Client: The target is a C4-type zinc ribbon domain-containing protein from Bacteria candidate phyla.

Target sequence: MNNQLQILIQLSDLDTQLEELKNERIKNKEESLGFKVQAKETEIKKFRDSLRKRISSEMLNQYDRILKRYKMRAVAQVNDGVCYGCFMALPTSYVSELDRNNKIITCPNCGRILFWIE

Starting nanobody sequence: QVQLVESGGGLVQPGGSLRLSCAASGRSSSNYTDNWVRQPPGKGLEWVSGIINFDDDTTYADSVEGRFTIIRDNDKKMVYLQMTSLKTEDTAVYYCARTELRGQGKVYEGQGTQVTVSS

Here is the predicted structure of the unmutated complex.
């Protein structure tokens, strides 16, 4: 798997965790629970920021644009030629087998960064 | 394993309203989005709306924004699509789909419910 793609998938999981913790912090009214969630958020933000430095500015801009539009995963699995982010079929022969997970490829409909599970 | 079952489709006149339901059973391995996706006659799938299971954040396709509302009821394990101001171009089979937010991003789909908007 392309090194940038691996980092983008990992970043997607971290951004999802941050949204989960943010919502958990808001829902917990007890001070001690809020402090624990806030400490975890800080730890994850630090790791997230380190991953972002390892991603090209072009890919990071695309990633951030998709997160802002959809507020969730900027990456999407492809299954049976369908982008599982927007549920649209990819054009026939859009991605060769050799290019799957070896090149950074985006969905022509939603712009999400595509990956395949092998 | 997650199972999704849609219901509430039917025949409605233009300008009318209809509420679709999606009953979810089973257990997801992570947090998820629930989505409505439609397939008009002779066309491919088109994403309609999505909602995150742990937040009230909702998203809509431009073609339905302002007319459709996605609603989650966690206690009943239900997701709804409230459709208003229906147009003939809204005629489609409507599916609910669940996408897990972590790991493989596993997707579960229902069998669909028919909505027909016609005079």
């Amino acid at each position: 798997m392309n090194n940038q793609l691996q980092i983008l998938i990992q970043l997607s999981d971290l951004d999802t965790q941050l949204e989960e913790l943010k919502n958990e912090r808001i829902k917990n009214k007890e001070e001690s629970l809020g402090f624990k969630v806030q400490a975890k958020e800080t730890e994850i933000k630090k790791f997230r920021d380190s991953l972002r430095k390892r991603i090209s500015s072009e890919m990071l801009n695309q990633y951030d644009r998709i997160l802002k539009r959809y507020k969730m995963r900027a990456v999407a699995q492809v299954n049976d030629g369908v982008c599982y982010g927007c549920f649209m079929a990819l054009p026939t022969s859009y991605v060769s087998e050799l290019d799957r997970n070896n090149k950074i490829i985006t969905c022509p409909n939603c712009g999400r960064i595509l990956f395949w599970i092998e | 394993q997650v199972q999704l079952v849609e219901s509430g489709g039917g025949l409605v006149q233009p300008g009318g309203s209809l509420r679709l339901s999606c009953a979810a059973s089973g257990r997801s391995s992570s947090n998820y989005t629930d989505n409505w996706v439609r397939q008009p006659p002779g066309k491919g799938l088109e994403w309609v709306s999505g909602i995150i299971n742990f937040d009230d954040d909702t998203t809509y396709a431009d073609s339905v924004e302002g007319r459709f509302t996605i609603i989650r009821d966690n206690d009943k394990k239900m997701v709804y699509l409230q459709m208003t101001s229906l147009k003939t171009e809204d005629t489609a089979v409507y599916y609910c789909a669940r996408t897990e937010l972590r790991g493989q991003g596993k997707v579960y789909e229902g069998q669909g419910t028919q909505v027909t908007v016609s005079s």

Consultant: All the structures and outcomes here are computational predictions, not measurements.

Client: The binder's Asp57 rests against target Lys71 and forms a salt bridge with it. Is predicted binding preserved in the Asp57Ser variant?

Consultant: Preserved and improved, so this becomes the working design. Serine still touches Lys71, but the salt bridge goes, as does a backbone hydrogen bond between binder Leu101 and target Arg73. A small, neutral side chain may fit better, though the contacts don't explain the gain.

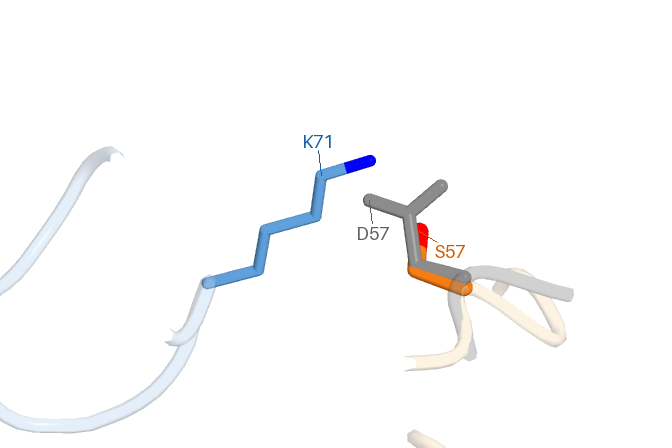
Asp57Ser beside target Lys71, with the old side chain in gray, the new one in orange and target residues in blue. In every panel, a dashed line is a polar contact in that particular model; the text follows the consensus of the predictions, so the two can differ.

Client: Ser57 now lies against target Lys71. Quick sanity check on Ser57Gln: gain, loss, or wash?

Consultant: A large predicted loss, with no reliable placement of the binder. Glutamine is also neutral and polar, so its extra length may be the problem. Serine stays.

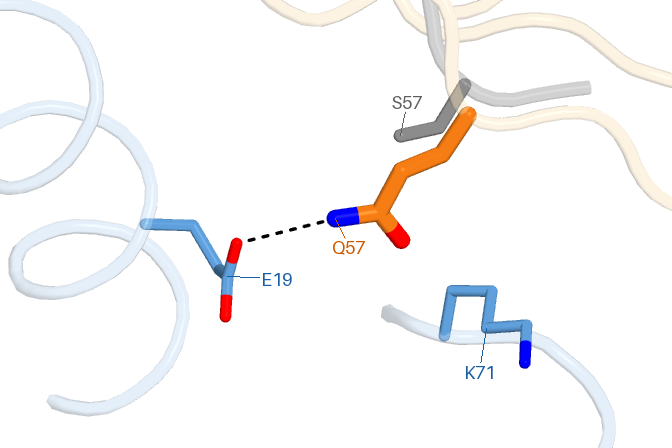
Ser57Gln with target Glu19 and Lys71.

Client: Binder Arg102 lies along target Thr16 and Gln17 and forms a salt bridge with Glu20. What is the net effect on binding of Arg102His?

Consultant: A large net loss is predicted, and the binding arrangement becomes uncertain. Histidine is shorter and mostly uncharged, so it probably cannot replace arginine against this acidic helix.

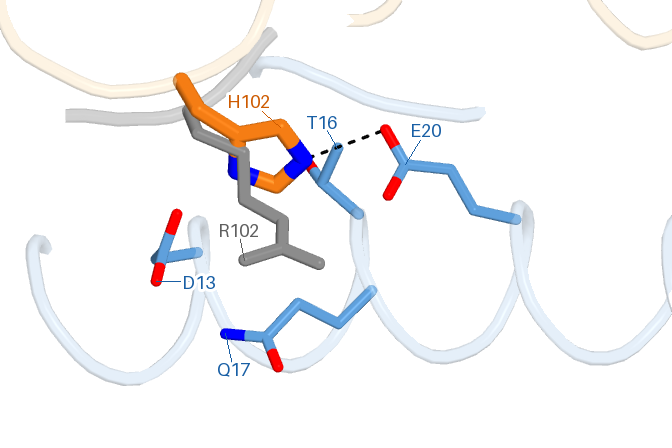
Arg102His with target Asp13, Thr16, Gln17 and Glu20.

Client: What is the expected affinity change for Arg102Leu, which replaces that same partner of target Glu20?

Consultant: A steep decrease, again without a dependable complex. Leucine could mimic the nonpolar stem of arginine but not its charged tip, which suggests that packing alone is insufficient here. The working design keeps Arg102.

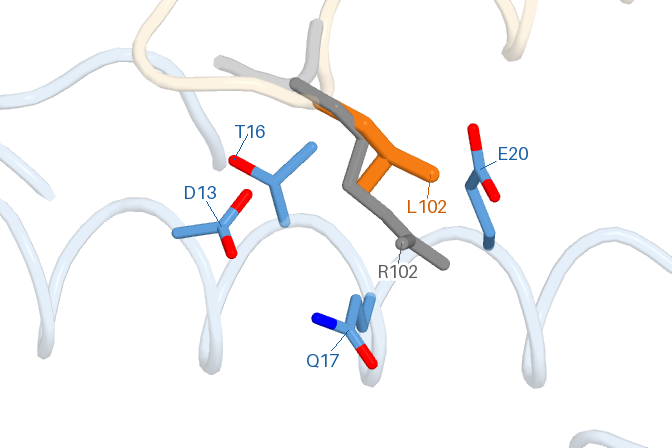
Arg102Leu with target Asp13, Thr16, Gln17 and Glu20.

Client: Binder Glu100 has no consistent target contact, while Gln104 touches target Ile117. Would swapping the working design for Glu100Asp + Gln104Ala improve our hit?

Consultant: No, it's a major predicted setback, with no clear binding mode. Alanine may fall short of Ile117, or aspartate may disturb the binder's loop. Either edit could be responsible.

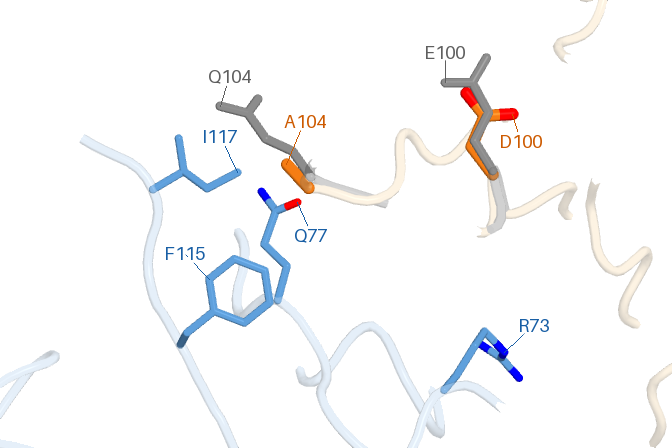
Glu100Asp + Gln104Ala with target Arg73, Gln77, Phe115 and Ile117.

Client: Leu101, in the binder's CDR3 loop, sits against target Thr16 and Arg73. Is binding preserved in the Leu101Glu variant?

Consultant: No, it's predicted to be reduced. Glutamate forms a salt bridge with Arg73 and touches target Met72, but leaves Thr16. The new charge pair may not repay the cost of drawing a carboxylate out of water and giving up leucine's nonpolar surface.

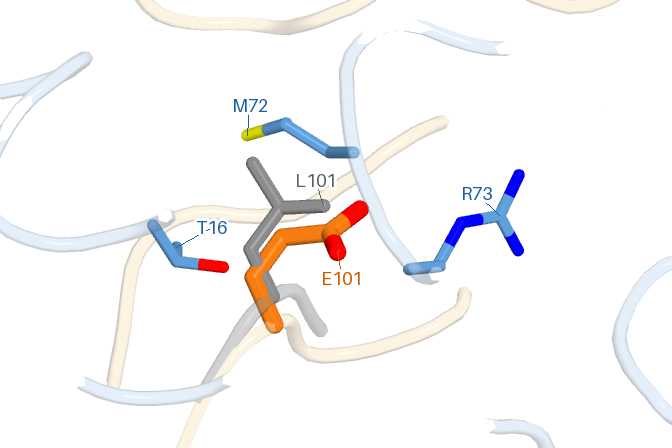
Leu101Glu with target Thr16, Met72 and Arg73.

Client: With Leu101 back against target Thr16 and Arg73, and binder Val107 against target Tyr84, is Leu101His + Val107Phe a gain, loss, or wash?

Consultant: A heavy loss in the predictions, which cannot settle where the binder sits. Histidine's polarity or phenylalanine's bulk could be at fault, but their effects can't be separated.

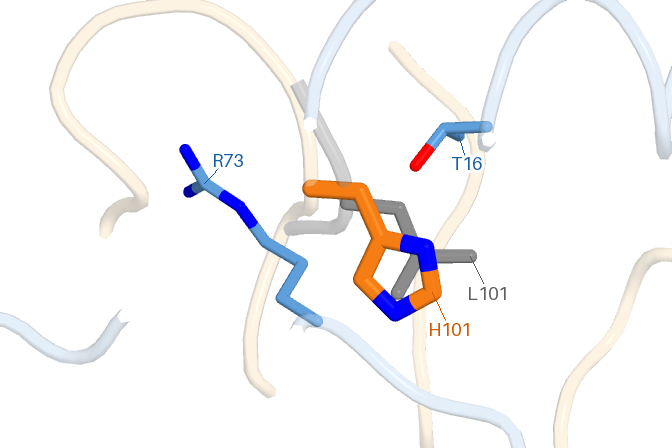
Leu101His near target Thr16 and Arg73, with the variant overlaid on the earlier design's pose.

Client: Thr33, in the binder's CDR1, has no lasting target contact in the working design. What is the net effect of Thr33Val?

Consultant: A large net gain in predicted binding, and the edit is carried forward. Valine has no consistent contact either, and binder Leu101 stops packing against target Thr16, so the contacts offer no explanation. Replacing a hydroxyl with a methyl might help the binder's own local packing.

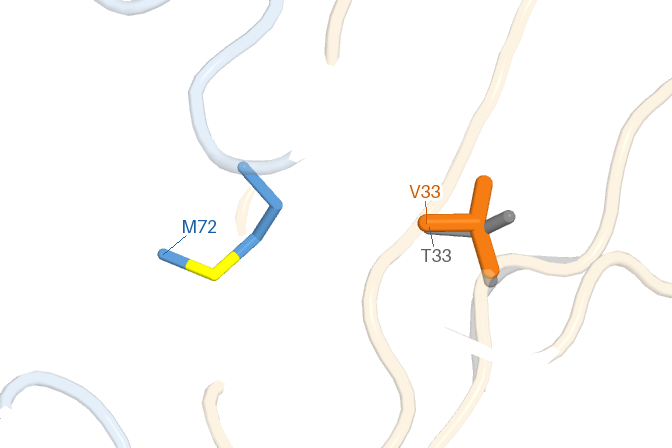
Thr33Val with target Met72.

Client: Binder Leu101 now touches target Met72 and Arg73, with backbone hydrogen bonds to Thr16 and Arg73. Binder Gly105 only grazes target Arg73 and Gln77. What affinity change is expected for Leu101Tyr + Gly105His?

Consultant: A large decrease. Tyrosine meets target Thr16, Met72 and Arg73, histidine reaches Phe115, and binder Val33 picks up Arg73. However, binder Leu45 leaves target Phe87, and binder Trp47 loses its backbone hydrogen bond with target Cys86. The larger side chains may shift how the binder sits.

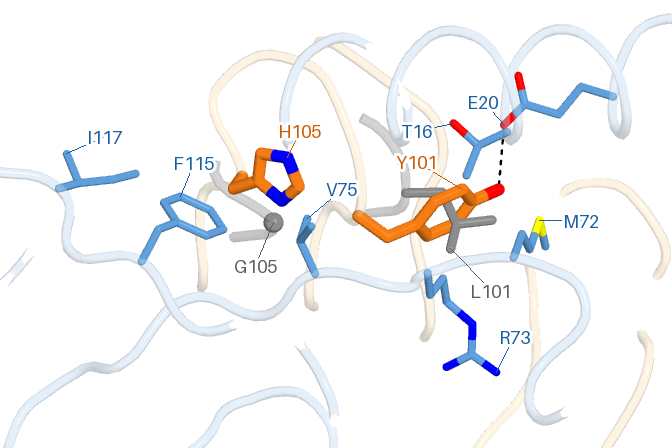
Leu101Tyr + Gly105His with target Thr16, Met72, Arg73 and Phe115.

Client: Binder Asn31 hydrogen-bonds to target Glu20, and binder Gln104 leans on target Ile117. Would moving to Asn31Arg + Gln104Leu improve our hit?

Consultant: No, a severe setback is predicted. Arginine forms a salt bridge with Glu20, and leucine touches target Phe115 as well as Ile117. Both look chemically reasonable, so the contacts leave this result unexplained.

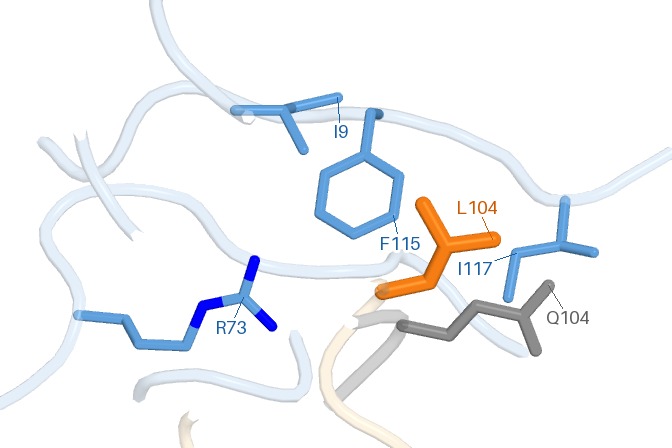
Gln104Leu with target Ile9, Arg73, Phe115 and Ile117.

Client: Phe54, in the binder's CDR2, covers target Glu19, Glu20 and Asn23, with backbone hydrogen bonds to Asn23 and Lys27. Binder Arg102 touches target Gln17 and pairs with Glu20. Is binding preserved in Phe54Leu + Arg102Gly?

Consultant: No, predicted binding is sharply reduced, and no convincing complex emerges. Removing a ring and a positive charge together probably loosens two holds on the same helical stretch.

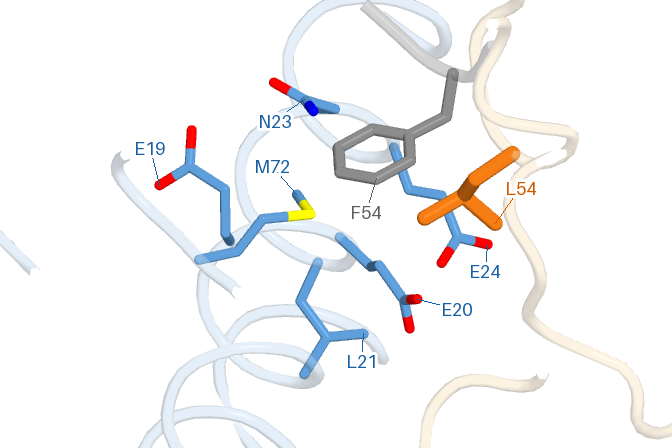
Phe54Leu with target Glu19, Glu20, Asn23 and Met72.

Client: Binder Leu101 still meets target Thr16, Met72 and Arg73. Quick check on Leu101Asp: gain, loss, or wash?

Consultant: A large computed loss, leaving the binder's position unresolved. As with glutamate, the nearby Arg73 doesn't make an acid favorable. The site seems to prefer leucine's nonpolar shape.

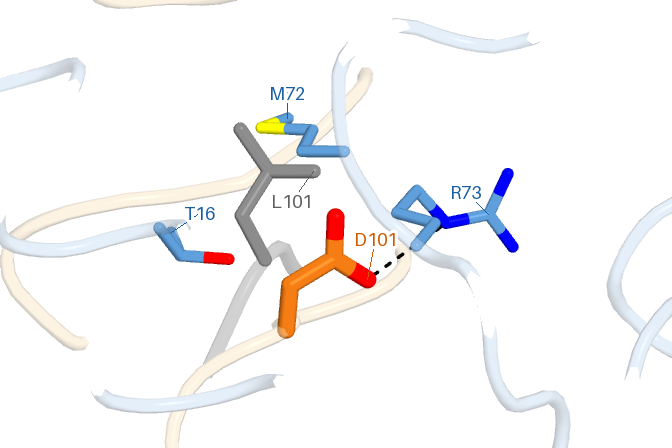
Leu101Asp with target Thr16, Met72 and Arg73.

Client: Binder Gly105 just brushes target Arg73 and Gln77. What is the net effect when the working design takes Gly105Asp?

Consultant: A large net loss in modelled binding, with no trustworthy structure to inspect. One possibility is that the carboxylate ends up partly buried without a well-placed partner.

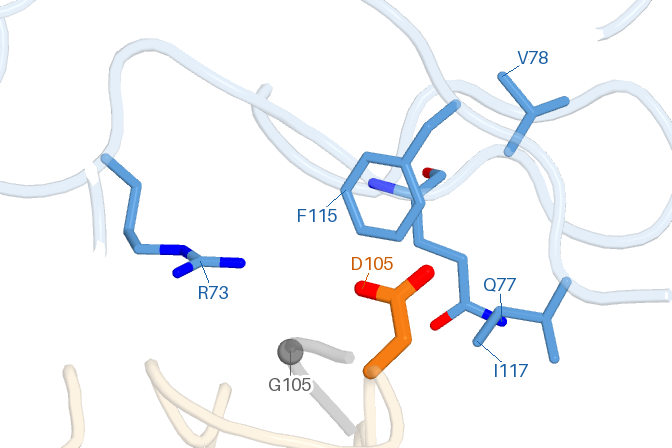
Gly105Asp near target Arg73, Gln77 and Phe115, with the variant overlaid on the earlier design's pose.

Client: Binder Ser57 now makes only glancing contact with target Lys71. What is the expected affinity change for Ser57Gly?

Consultant: A decrease. Glycine has no regular target contact, and the backbone hydrogen bond between binder Trp47 and target Cys86 disappears. Glycine may make CDR2 too flexible, so small size alone doesn't seem sufficient. Serine remains.

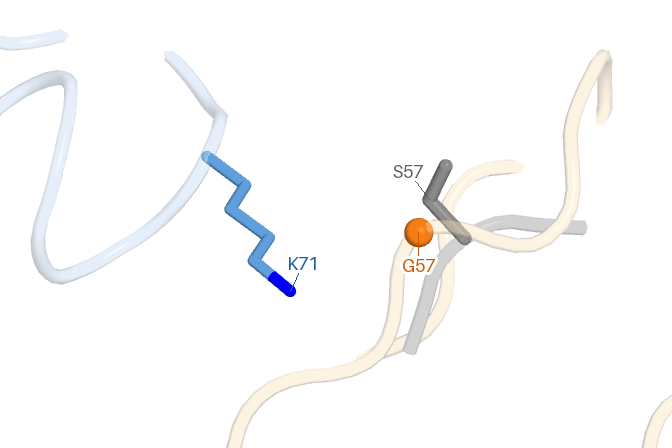
Ser57Gly with target Lys71.

Client: Binder Val33 has no consistent partner, and Gly105 skims target Arg73 and Gln77. Would swapping to Val33Glu + Gly105Thr improve our hit?

Consultant: Yes, it's a predicted improvement, and both edits enter the working design. Glutamate forms a salt bridge with target Arg73. Threonine fits against target Gln77 and Tyr84, with backbone and side-chain hydrogen bonds to Gln77, which lies in a strand.

Binder Leu101 and Arg102 also regain packing against target Thr16. These additions apparently outweigh binder Leu45 leaving target Phe87 and binder Trp47 losing its backbone bond to target Cys86. Neither edit can be credited alone.

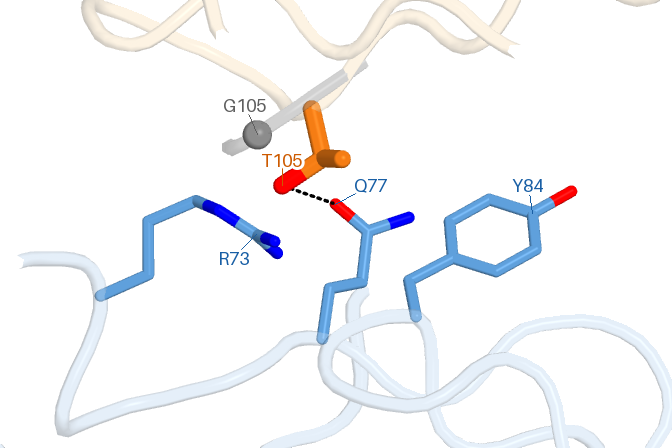
Gly105Thr with target Arg73, Gln77 and Tyr84.

Client: Binder Arg102 now forms salt bridges with target Asp13 and Glu20 while lying across Thr16 and Gln17. Binder Ser57 grazes target Lys71. Is binding preserved in Ser57Pro + Arg102Gln?

Consultant: No, it's predicted to fall greatly. Proline rests on Lys71, but glutamine keeps none of arginine's contacts, and binder Thr99 parts from target Arg73. The missing salt bridges are a likely cause, though proline's rigid backbone may contribute.

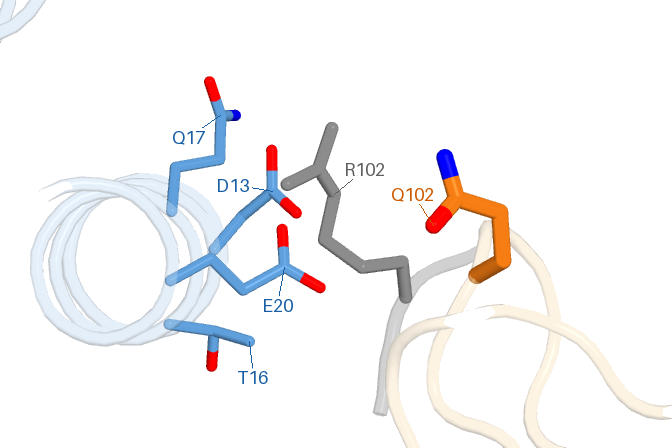
Arg102Gln with target Asp13, Thr16, Gln17 and Glu20.

Client: Binder Phe54 contacts target Glu19, Glu20, Asn23 and Met72, with a backbone hydrogen bond to Asn23. Is Phe54Asp a gain, loss, or wash?

Consultant: A large predicted loss. Aspartate retains only a faint contact with Asn23. It probably suffers both from losing the ring's broad surface and from bringing a negative charge toward the target's glutamates.

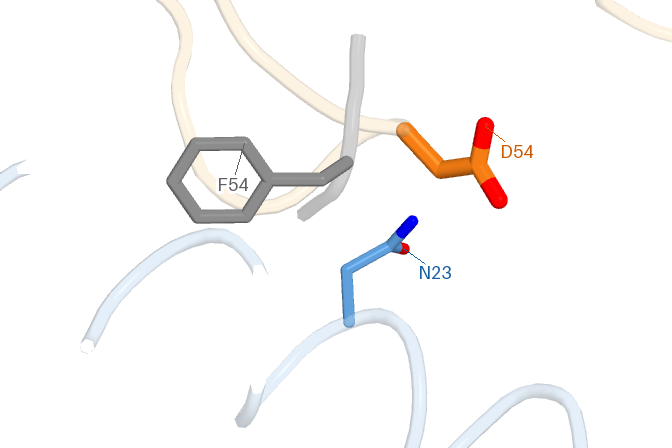
Phe54Asp near target Asn23, with the previous binder overlaid on the new pose.

Client: Binder Leu101 touches target Thr16 and Arg73, and binder Arg102 bridges target Asp13 and Glu20. What is the net effect of Leu101Glu + Arg102Gln?

Consultant: A large net loss in computed binding. Glutamate touches Arg73 without a salt bridge, and glutamine holds no target contact. Binder Asn31 and Gln104 also lose their packing against target Glu20 and Ile117, respectively. New contacts from binder Ser30, Ile52 and Thr99 apparently cannot compensate for a more negative loop facing an acidic helix.

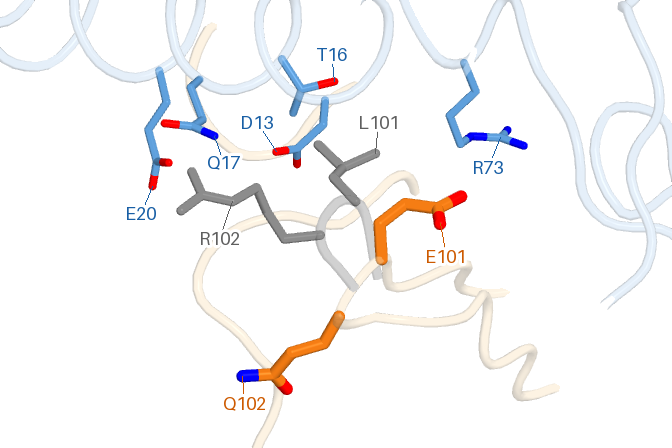
Leu101Glu + Arg102Gln with target Asp13, Thr16, Glu20 and Arg73.

Client: Binder Asn31 nestles against target Glu20 and hydrogen-bonds to it. What affinity change is expected for Asn31His?

Consultant: A large decrease. Histidine keeps both interactions, while binder Arg102 slips off target Thr16. The ring may disturb the arrangement around Glu20, but so small a contact change doesn't explain the size of the drop.

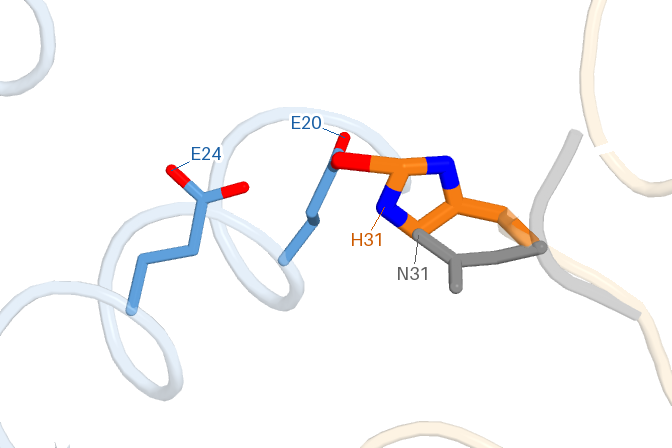
Asn31His with target Glu20 and Glu24.

Client: Which design ranks best overall?

Consultant: The one carrying Thr33Glu + Asp57Ser + Gly105Thr. It ranks far above the start in predicted binding, and its interface is modelled with confidence.

Its sequence is: QVQLVESGGGLVQPGGSLRLSCAASGRSSSNYEDNWVRQPPGKGLEWVSGIINFDDSTTYADSVEGRFTIIRDNDKKMVYLQMTSLKTEDTAVYYCARTELRGQTKVYEGQGTQVTVSS

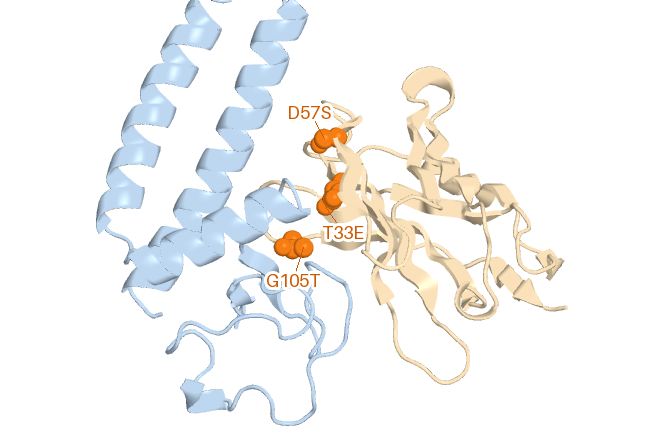
The whole final complex, with the target in pale blue, the binder in pale orange and side chains that differ from the start as orange spheres.

Client: What does this target want from a binder?

Consultant: Along the target's acidic helix, the predictions favor a long, positive arginine at binder position 102 to reach Asp13 and Glu20. They also favor the binder's aromatic Phe54 over target Glu19, Glu20 and Asn23, and its compact Asn31 as a hydrogen-bond partner for Glu20.

Around target Arg73 and Gln77, they favor the binder's nonpolar Leu101, plus Glu33 and Thr105 as a pair, supplying a salt bridge and hydrogen bonds. Valine also does far better than threonine at 33. Near target Lys71, serine at binder position 57 outranks aspartate, glutamine and glycine.

The target's Phe87 is surrounded by binder Asn35, Val37, Trp47, Ala97 and Val107. That largely nonpolar patch looks worth keeping, though no variant tests it alone.

The predictions argue against replacing binder Arg102, putting acids at 54, 101 or 105, or enlarging Asn31. They also caution against adding a salt bridge at the expense of a side chain that already fits.